The target is a SAV-6107-like HEPN domain-containing protein from unclassified Chloroflexota.

Target sequence: MRDLADAEVAGLSPDRRFLIAYEAALTLATVPLFCAGYETHGAGHHWVTFQLLPHFMGEAISEVATYFESCRTKRNVGTYDRGGEISETEAGELTAEVSDFKTQVENWLRAVHPEYT

Starting binder: NPPPEEDDGADKNPNAPVPPGALYLTARVGKGKDERIRTLYQSTPRALLVAALALIPERRREEAAAQ

A model of the two together, with the target as the first chain:
């Protein structure tokens, strides 16, 4: 997946930055599943991945998973309803949340699967 | 919201070939020489979630027993 730092390169629209951050969120969310031996594939696997996330990382991550699912829906609505409506604030918020989530995944790996750290 | 329903119910056979792009989950189950890849293929994301949630407690029990 694209690096979050690449999203901060000058000239990217909020829509592009939001999409890049969303893809990073999904990639990070697959890590706990993969470490436990699970992989999801195909159309619609984003929703399944986010729904399964608390079952692997614990219920404390449930609000983060719900937030990422709302971001998935917002991305999809832009495709069907209105394009180009992601604000600078929304792109920034998702980017920050993904950075925090990355730290939480890394902490989880150290605690549960230290063999991967 | 889950995506719209798919129109094919071929998901009833977990051993059936999985078409390219199909929604599915794979899981490693068992231990040692008995380790296998189990594929859960369902026609909708909600159905896949239900199937996956049923599998996760079974696998956790196997992992605890191995320790």
């Amino acid at each position: 997946m694209r690096d979050l730092a690449d999203a901060e390169v000058a000239g990217l629209s909020p829509d592009r930055r939001f999409l890049i951050a969303y893809e990073a969120a999904l990639t990070l969310a697959t890590v706990p599943l993969f470490c436990a031996g699970y992989e999801t594939h195909g159309a619609g696997h984003h929703w399944v991945t986010f729904q399964l996330l608390p079952h692997f990382m614990g219920e404390a991550i449930s609000e983060v998973a719900t937030y990422f699912e709302s971001c998935r829906t917002k991305r999809n609505v832009g495709t069907y309803d209105r394009g180009g409506e992601i604000s600078e604030t929304e792109a920034g918020e998702l980017t920050a949340e993904v950075s925090d989530f990355k730290t939480q995944v890394e902490n989880w790996l150290r605690a549960v699967h230290p063999e991967y750290t | 919201n889950p995506p719209p329903e798919e129109d094919d119910g071929a998901d009833k056979n977990p051993n059936a070939p999985v078409p390219p792009g199909a929604l599915y989950l794979t899981a490693r189950v068992g231990k040692g020489k008995d380790e296998r890849i189990r594929t859960l293929y369902q026609s909708t994301p909600r159905a896949l979630l239900v199937a996956a949630l049923a599998l996760i407690p079974e696998r956790r029990r196997e992992e605890a027993a191995a320790q």

Every structure and binding outcome here is computed, not measured.

## Variant 1: D7E and L48F

True or false: D7E with L48F weakens the starting binder? True, predicted binding is weaker. The binder's loop residue D7 has no stable contact, while L48, in its helix, rests against target V48. The variant cannot be placed reliably on the target, and this pair alone cannot show which mutation is responsible.

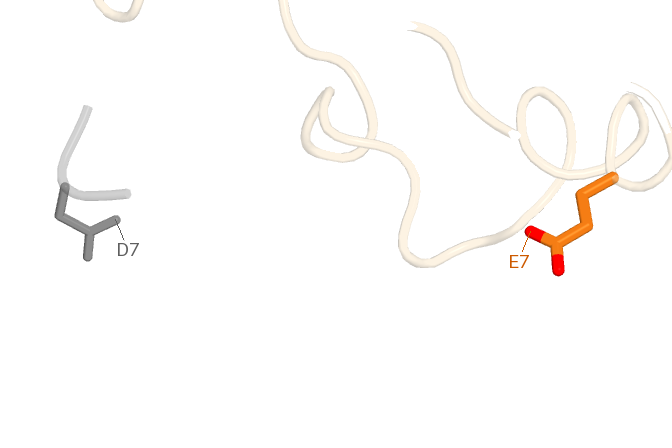
D7E on the earlier pose, old side chain gray and new orange; target residues, blue elsewhere, are too distant to appear. Only one of the repeated predictions is pictured each time, with dashes for its possible hydrogen bonds; a bond that most other predictions lack is treated as absent in the text.

## Variant 2: G21I and P45E

What affinity change is expected from G21I with P45E? A decrease. Binder loop residue G21 grazes target G42 and A43, and helix residue P45 lies against target W47. The variant has no dependable binding mode. Putting a charge against that aromatic ring may be costly, but so may enlarging the glycine.

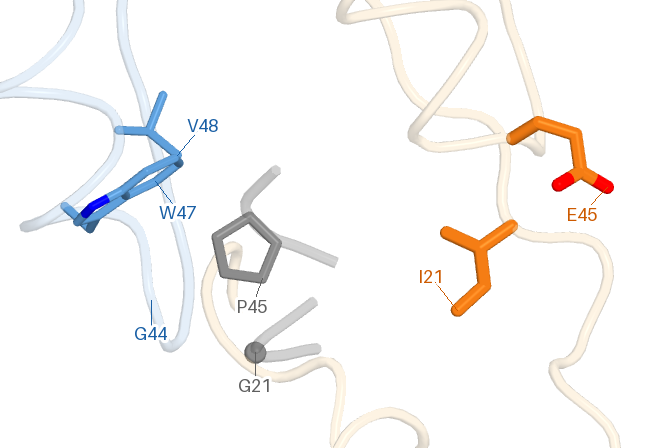
G21I and P45E on the earlier pose, with target G44, W47 and V48.

## Variant 3: L48F

What does L48F alone do to predicted affinity? It lowers it. Leucine fits against target V48, whereas phenylalanine leaves the binder's placement uncertain. Both are hydrophobic, so the ring's size or shape is the likely problem.

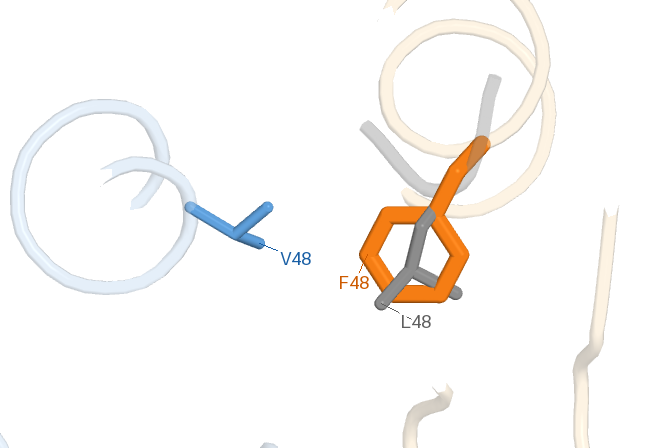
L48F beside target V48.

## Variant 4: G21S and T26W

Would I regret ordering G21S with T26W? Probably; modelled binding gets worse. T26, in the binder's first strand, forms a backbone hydrogen bond with target E39, and the variant yields no convincing complex. A bulky tryptophan might disturb that pairing, or the loop might need glycine's flexibility at 21.

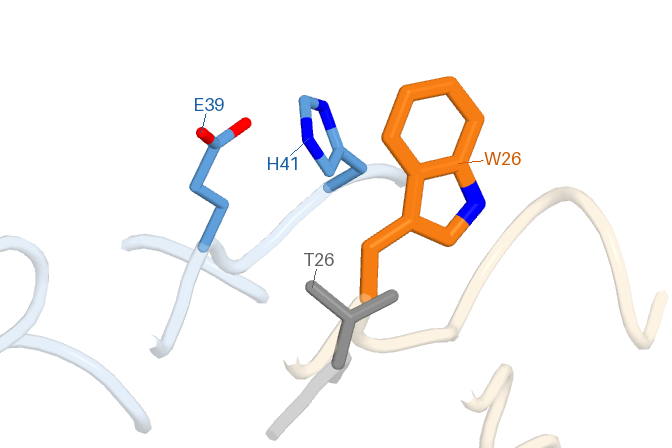
T26W with target E39 and H41.

## Variant 5: A22E

If we introduce A22E, should we expect improvement? Yes, predicted binding improves. Alanine in this binder loop only brushes target H41 and G42; glutamate makes a backbone hydrogen bond with target A43. The binder also shifts: its A10 backbone and D11 hydrogen-bond to target R72 and N76, respectively, and its P14 meets target W47. The benefit may come from seating the loop, since no salt bridge appears. This variant replaces the start as the current lead.

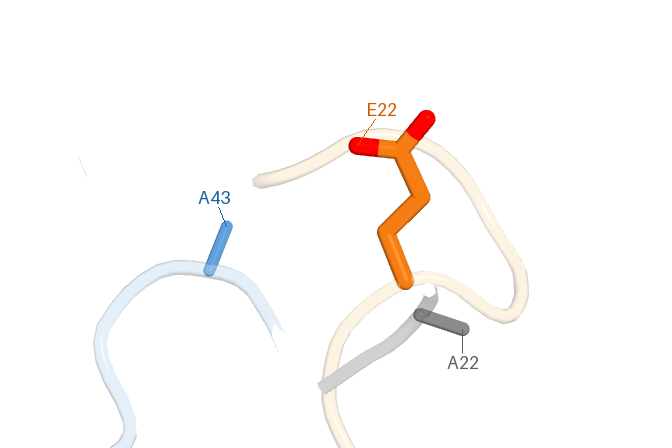
A22E beside target A43.

## Variant 6: R46K

True or false: R46K weakens the current lead? False; predicted binding barely shifts. Arginine and lysine at this helix position both skim target W47, and both are long and positive, which may explain the tie. R46 stays.

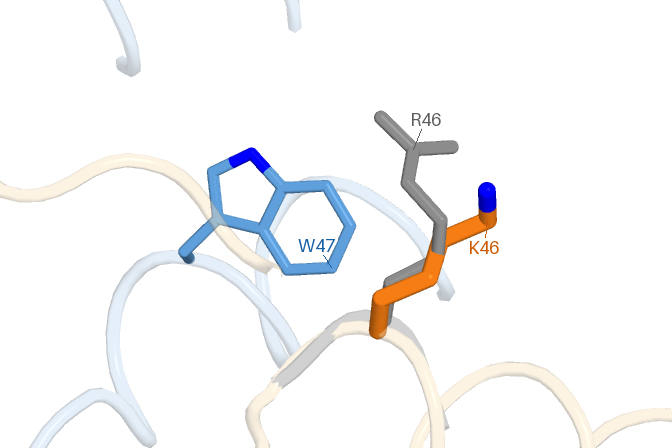
R46K beside target W47.

## Variant 7: R28M and L55S

What is the expected affinity change for R28M with L55S? A large decrease. Binder strand residue R28 pairs its backbone with target G37, and helix residue L55 leans on target Y38. The variant has no reliable placement. Serine gives up hydrophobic surface and methionine removes a charge; either could contribute.

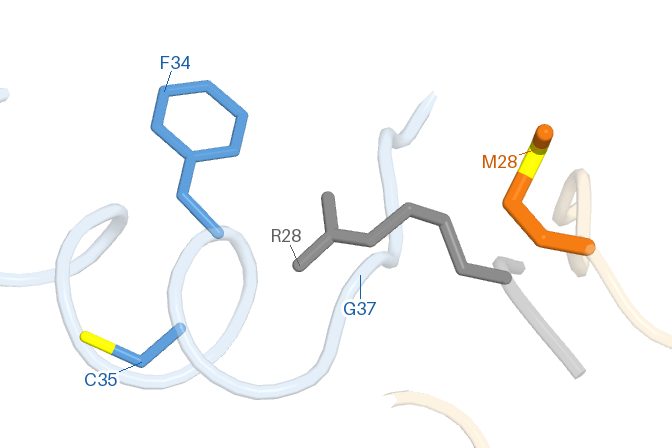
R28M with target F34, C35 and G37.

## Variant 8: G9A and R60E

What do G9A and R60E do to computed affinity? They raise it, and both join the current lead. Neither loop position 9 nor helix position 60 holds a steady contact, before or after. Binder A10 even loses its bond to target R72, and binder L55 leaves target Y38. The contacts do not explain this gain.

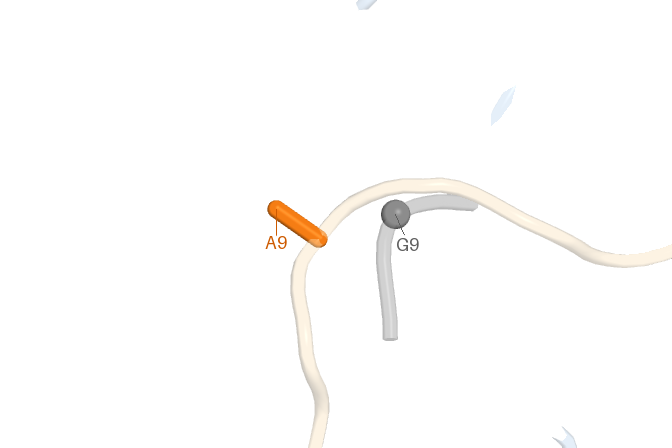
G9A, with the old binder laid onto the new pose and no target residue near enough to draw.

## Variant 9: E6L, K12D and R59V

Would I regret ordering E6L, K12D and R59V together? No, predicted binding improves, and all three carry forward. In the binder's loop, L6 newly grazes target Y80, while D12 keeps a faint contact with target R72 and adds one with W47. In the helix, V59 gives up arginine's hydrogen bonds to target Y38 and the A36 backbone, and only brushes Y38. Swapping a positive charge for a negative one near R72 plausibly helps, but its effect is not isolated.

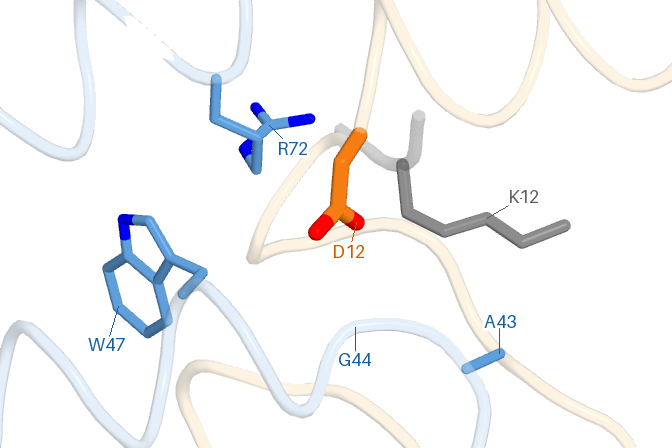
K12D with target A43, G44, W47 and R72.

## Variant 10: T26L and I56W

Should we expect T26L with I56W to improve the binder? No, expect a steep decline. Strand residue L26 keeps the backbone bond to target E39 and adds contact with H41. At helix position 56, tryptophan still meets target Y38 and F56 but trades H55 for A36. The binder moves, gaining hydrogen bonds to target R72 and Y38. The large ring may force a poorer fit despite these additions, though T26L could share the blame.

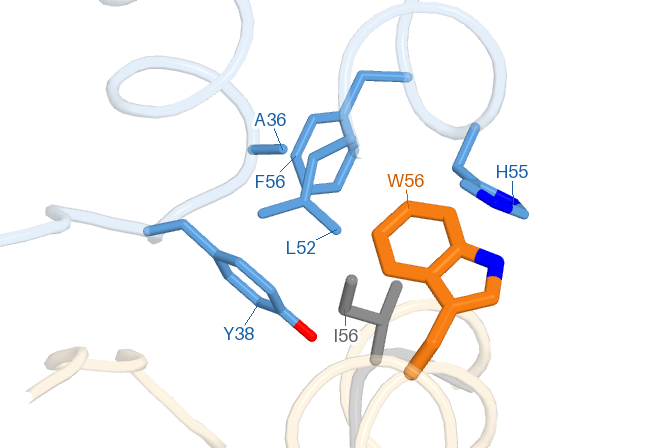
I56W with target A36, Y38, L52, H55 and F56.

## Variant 11: A10H and L55F

True or false: A10H with L55F weakens binding? False, it is predicted to strengthen, and this becomes the current lead. Loop position 10 exchanges a light touch on target T73 for similar ones on R72 and N76. In the helix, F55 reaches target Y38, which L55 no longer holds. The binder shifts, bringing its I56 against target L52. Contact between the aromatic rings is a plausible source of the gain.

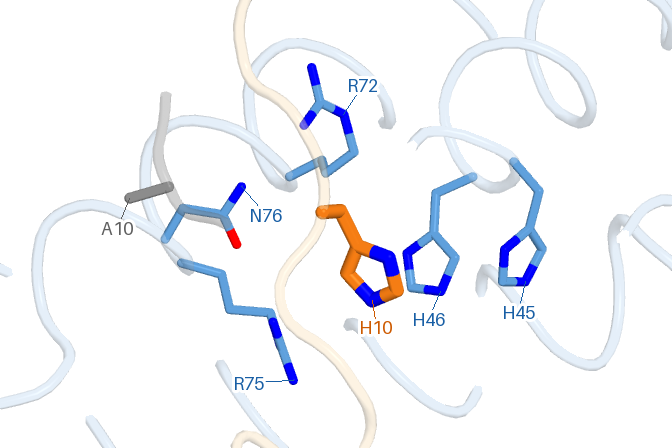
A10H, with the old binder laid onto the new pose, near target H45, H46, R72, R75 and N76.

## Variant 12: H10A and Q42G

What affinity change is expected from H10A with Q42G? None to speak of, so neither is kept. The restored loop alanine sits against target A43, while position 42, in the second strand, stays off the interface. Binder D11 gains contacts with target G44 and H46 as binder P45 loses G44. Histidine seems dispensable, which points toward F55 in the previous gain.

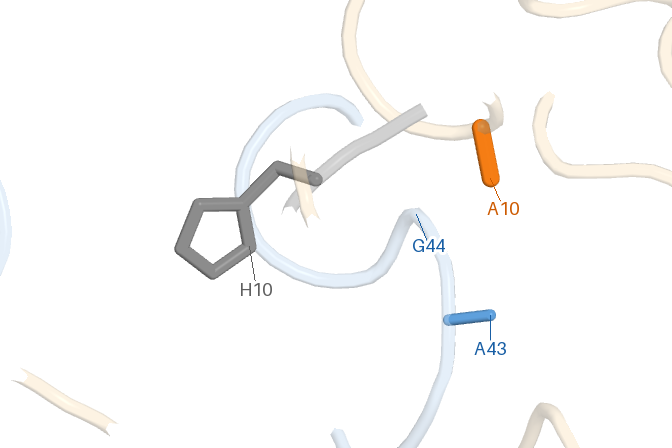
H10A, with the old binder laid onto the new pose, near target A43 and G44.

## Variant 13: D8E and Y41E

What do D8E and Y41E do to predicted affinity? Nothing meaningful, and the current lead stands. The longer loop residue E8 just reaches target A43 and G44, and second-strand position 41 has no lasting contact either way. Binder P45 loses target G44, and binder E60 loses a hydrogen bond to target H55, without evident net cost.

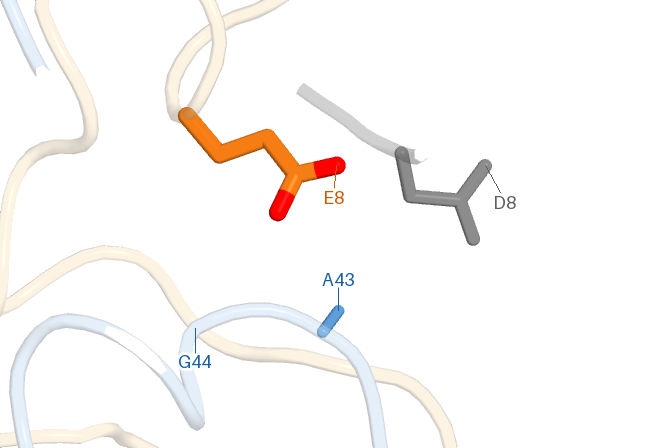
D8E, with the old binder laid onto the new pose, near target A43 and G44.

## Variant 14: E60M

Is E60M something I'd regret ordering? Probably; modelled binding gets much worse. In the current lead, this helix glutamate hydrogen-bonds to target H55, whereas methionine finds no stable partner. Binder I56 also loses target L52, while binder L53 gains target H55. Variant 13 tolerates losing the same hydrogen bond, so glutamate's charge or its effect on helix seating may matter more than that bond.

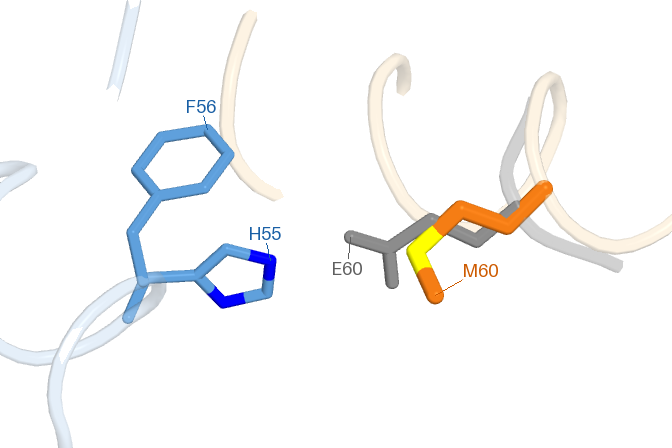
E60M with target H55 and F56.

## Variant 15: A16E, I37L and L48F

If we introduce A16E, I37L and L48F, should the binder improve? No, expect a large decline. Loop position 16 and second-strand position 37 have no steady target contact in either form. F48 touches target T40 as well as V48, and binder D11 gains a salt bridge to target R72. However, binder R46 and A52 lose target W47 and L52, respectively. The ring may wedge the helix away, consistent with L48F's decline alone, though the other mutations could contribute.

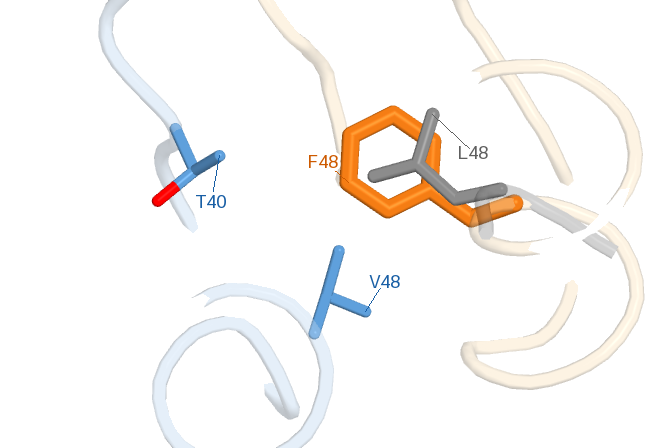
L48F with target T40 and V48.

## Variant 16: T26I

True or false: T26I weakens the binder? False; computed binding hardly changes, and T26 stays. Isoleucine preserves the backbone bond to target E39 and adds contact with H41, while binder I56 loses target L52. Like threonine, it is beta-branched, which probably suits the strand.

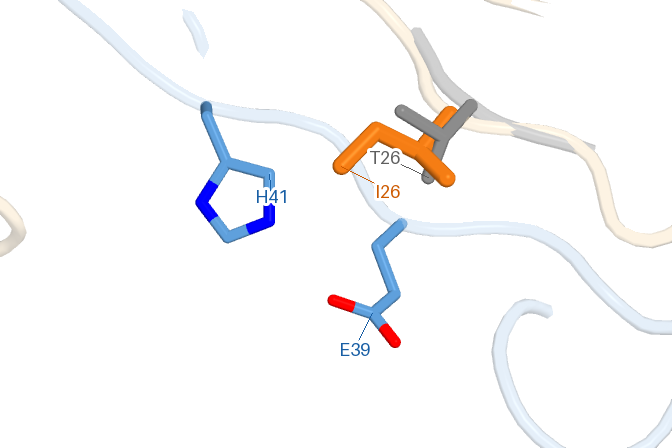
T26I with target E39 and H41.

## What the predictions favor

Variant 11 is best overall, with far better predicted binding than the start. It carries E6L, G9A, A10H, K12D, A22E, L55F, R59V and R60E.

Final binder: NPPPELDDAHDDNPNAPVPPGELYLTARVGKGKDERIRTLYQSTPRALLVAALAFIPEVEREEAAAQ

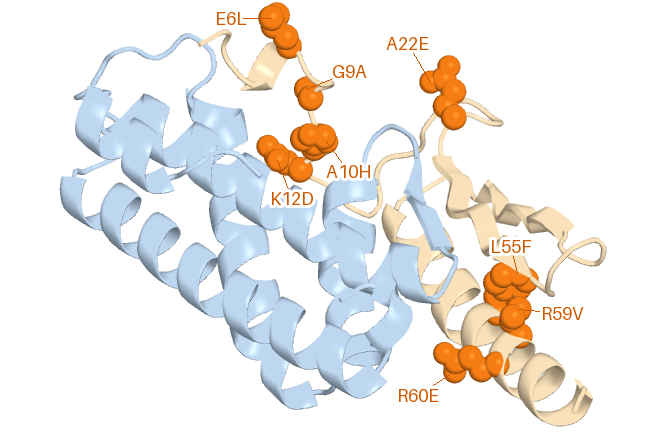
The final complex, target pale blue and binder pale orange, with mutated side chains as orange spheres.

The predictions favor a binder strand whose positions 24, 26 and 28 pair through their backbones with target H41, E39 and G37. Threonine or isoleucine serves at 26, and nonpolar L23, L25 and A27 cover target H45, T40 and Y38.

Alongside it, they favor a hydrophobic helix face: P45 against target W47, L48 against V48, L49, A52 and L53 around L52, aromatic F55 against Y38, and I56 among Y38, L52, H55 and F56. Acidic binder residues suit the edges. E22 appears to help seat the loop, E60 lies by target H55, and in the final model D12 forms a salt bridge with target R72 and a hydrogen bond with N76.

The predictions argue against phenylalanine at binder position 48 and methionine at 60. Replacing G21 is suspect, as are T26W, T26L, R28M, P45E, L55S and I56W, although these appear only in combinations. Extra contacts alone are a poor guide to better predicted binding.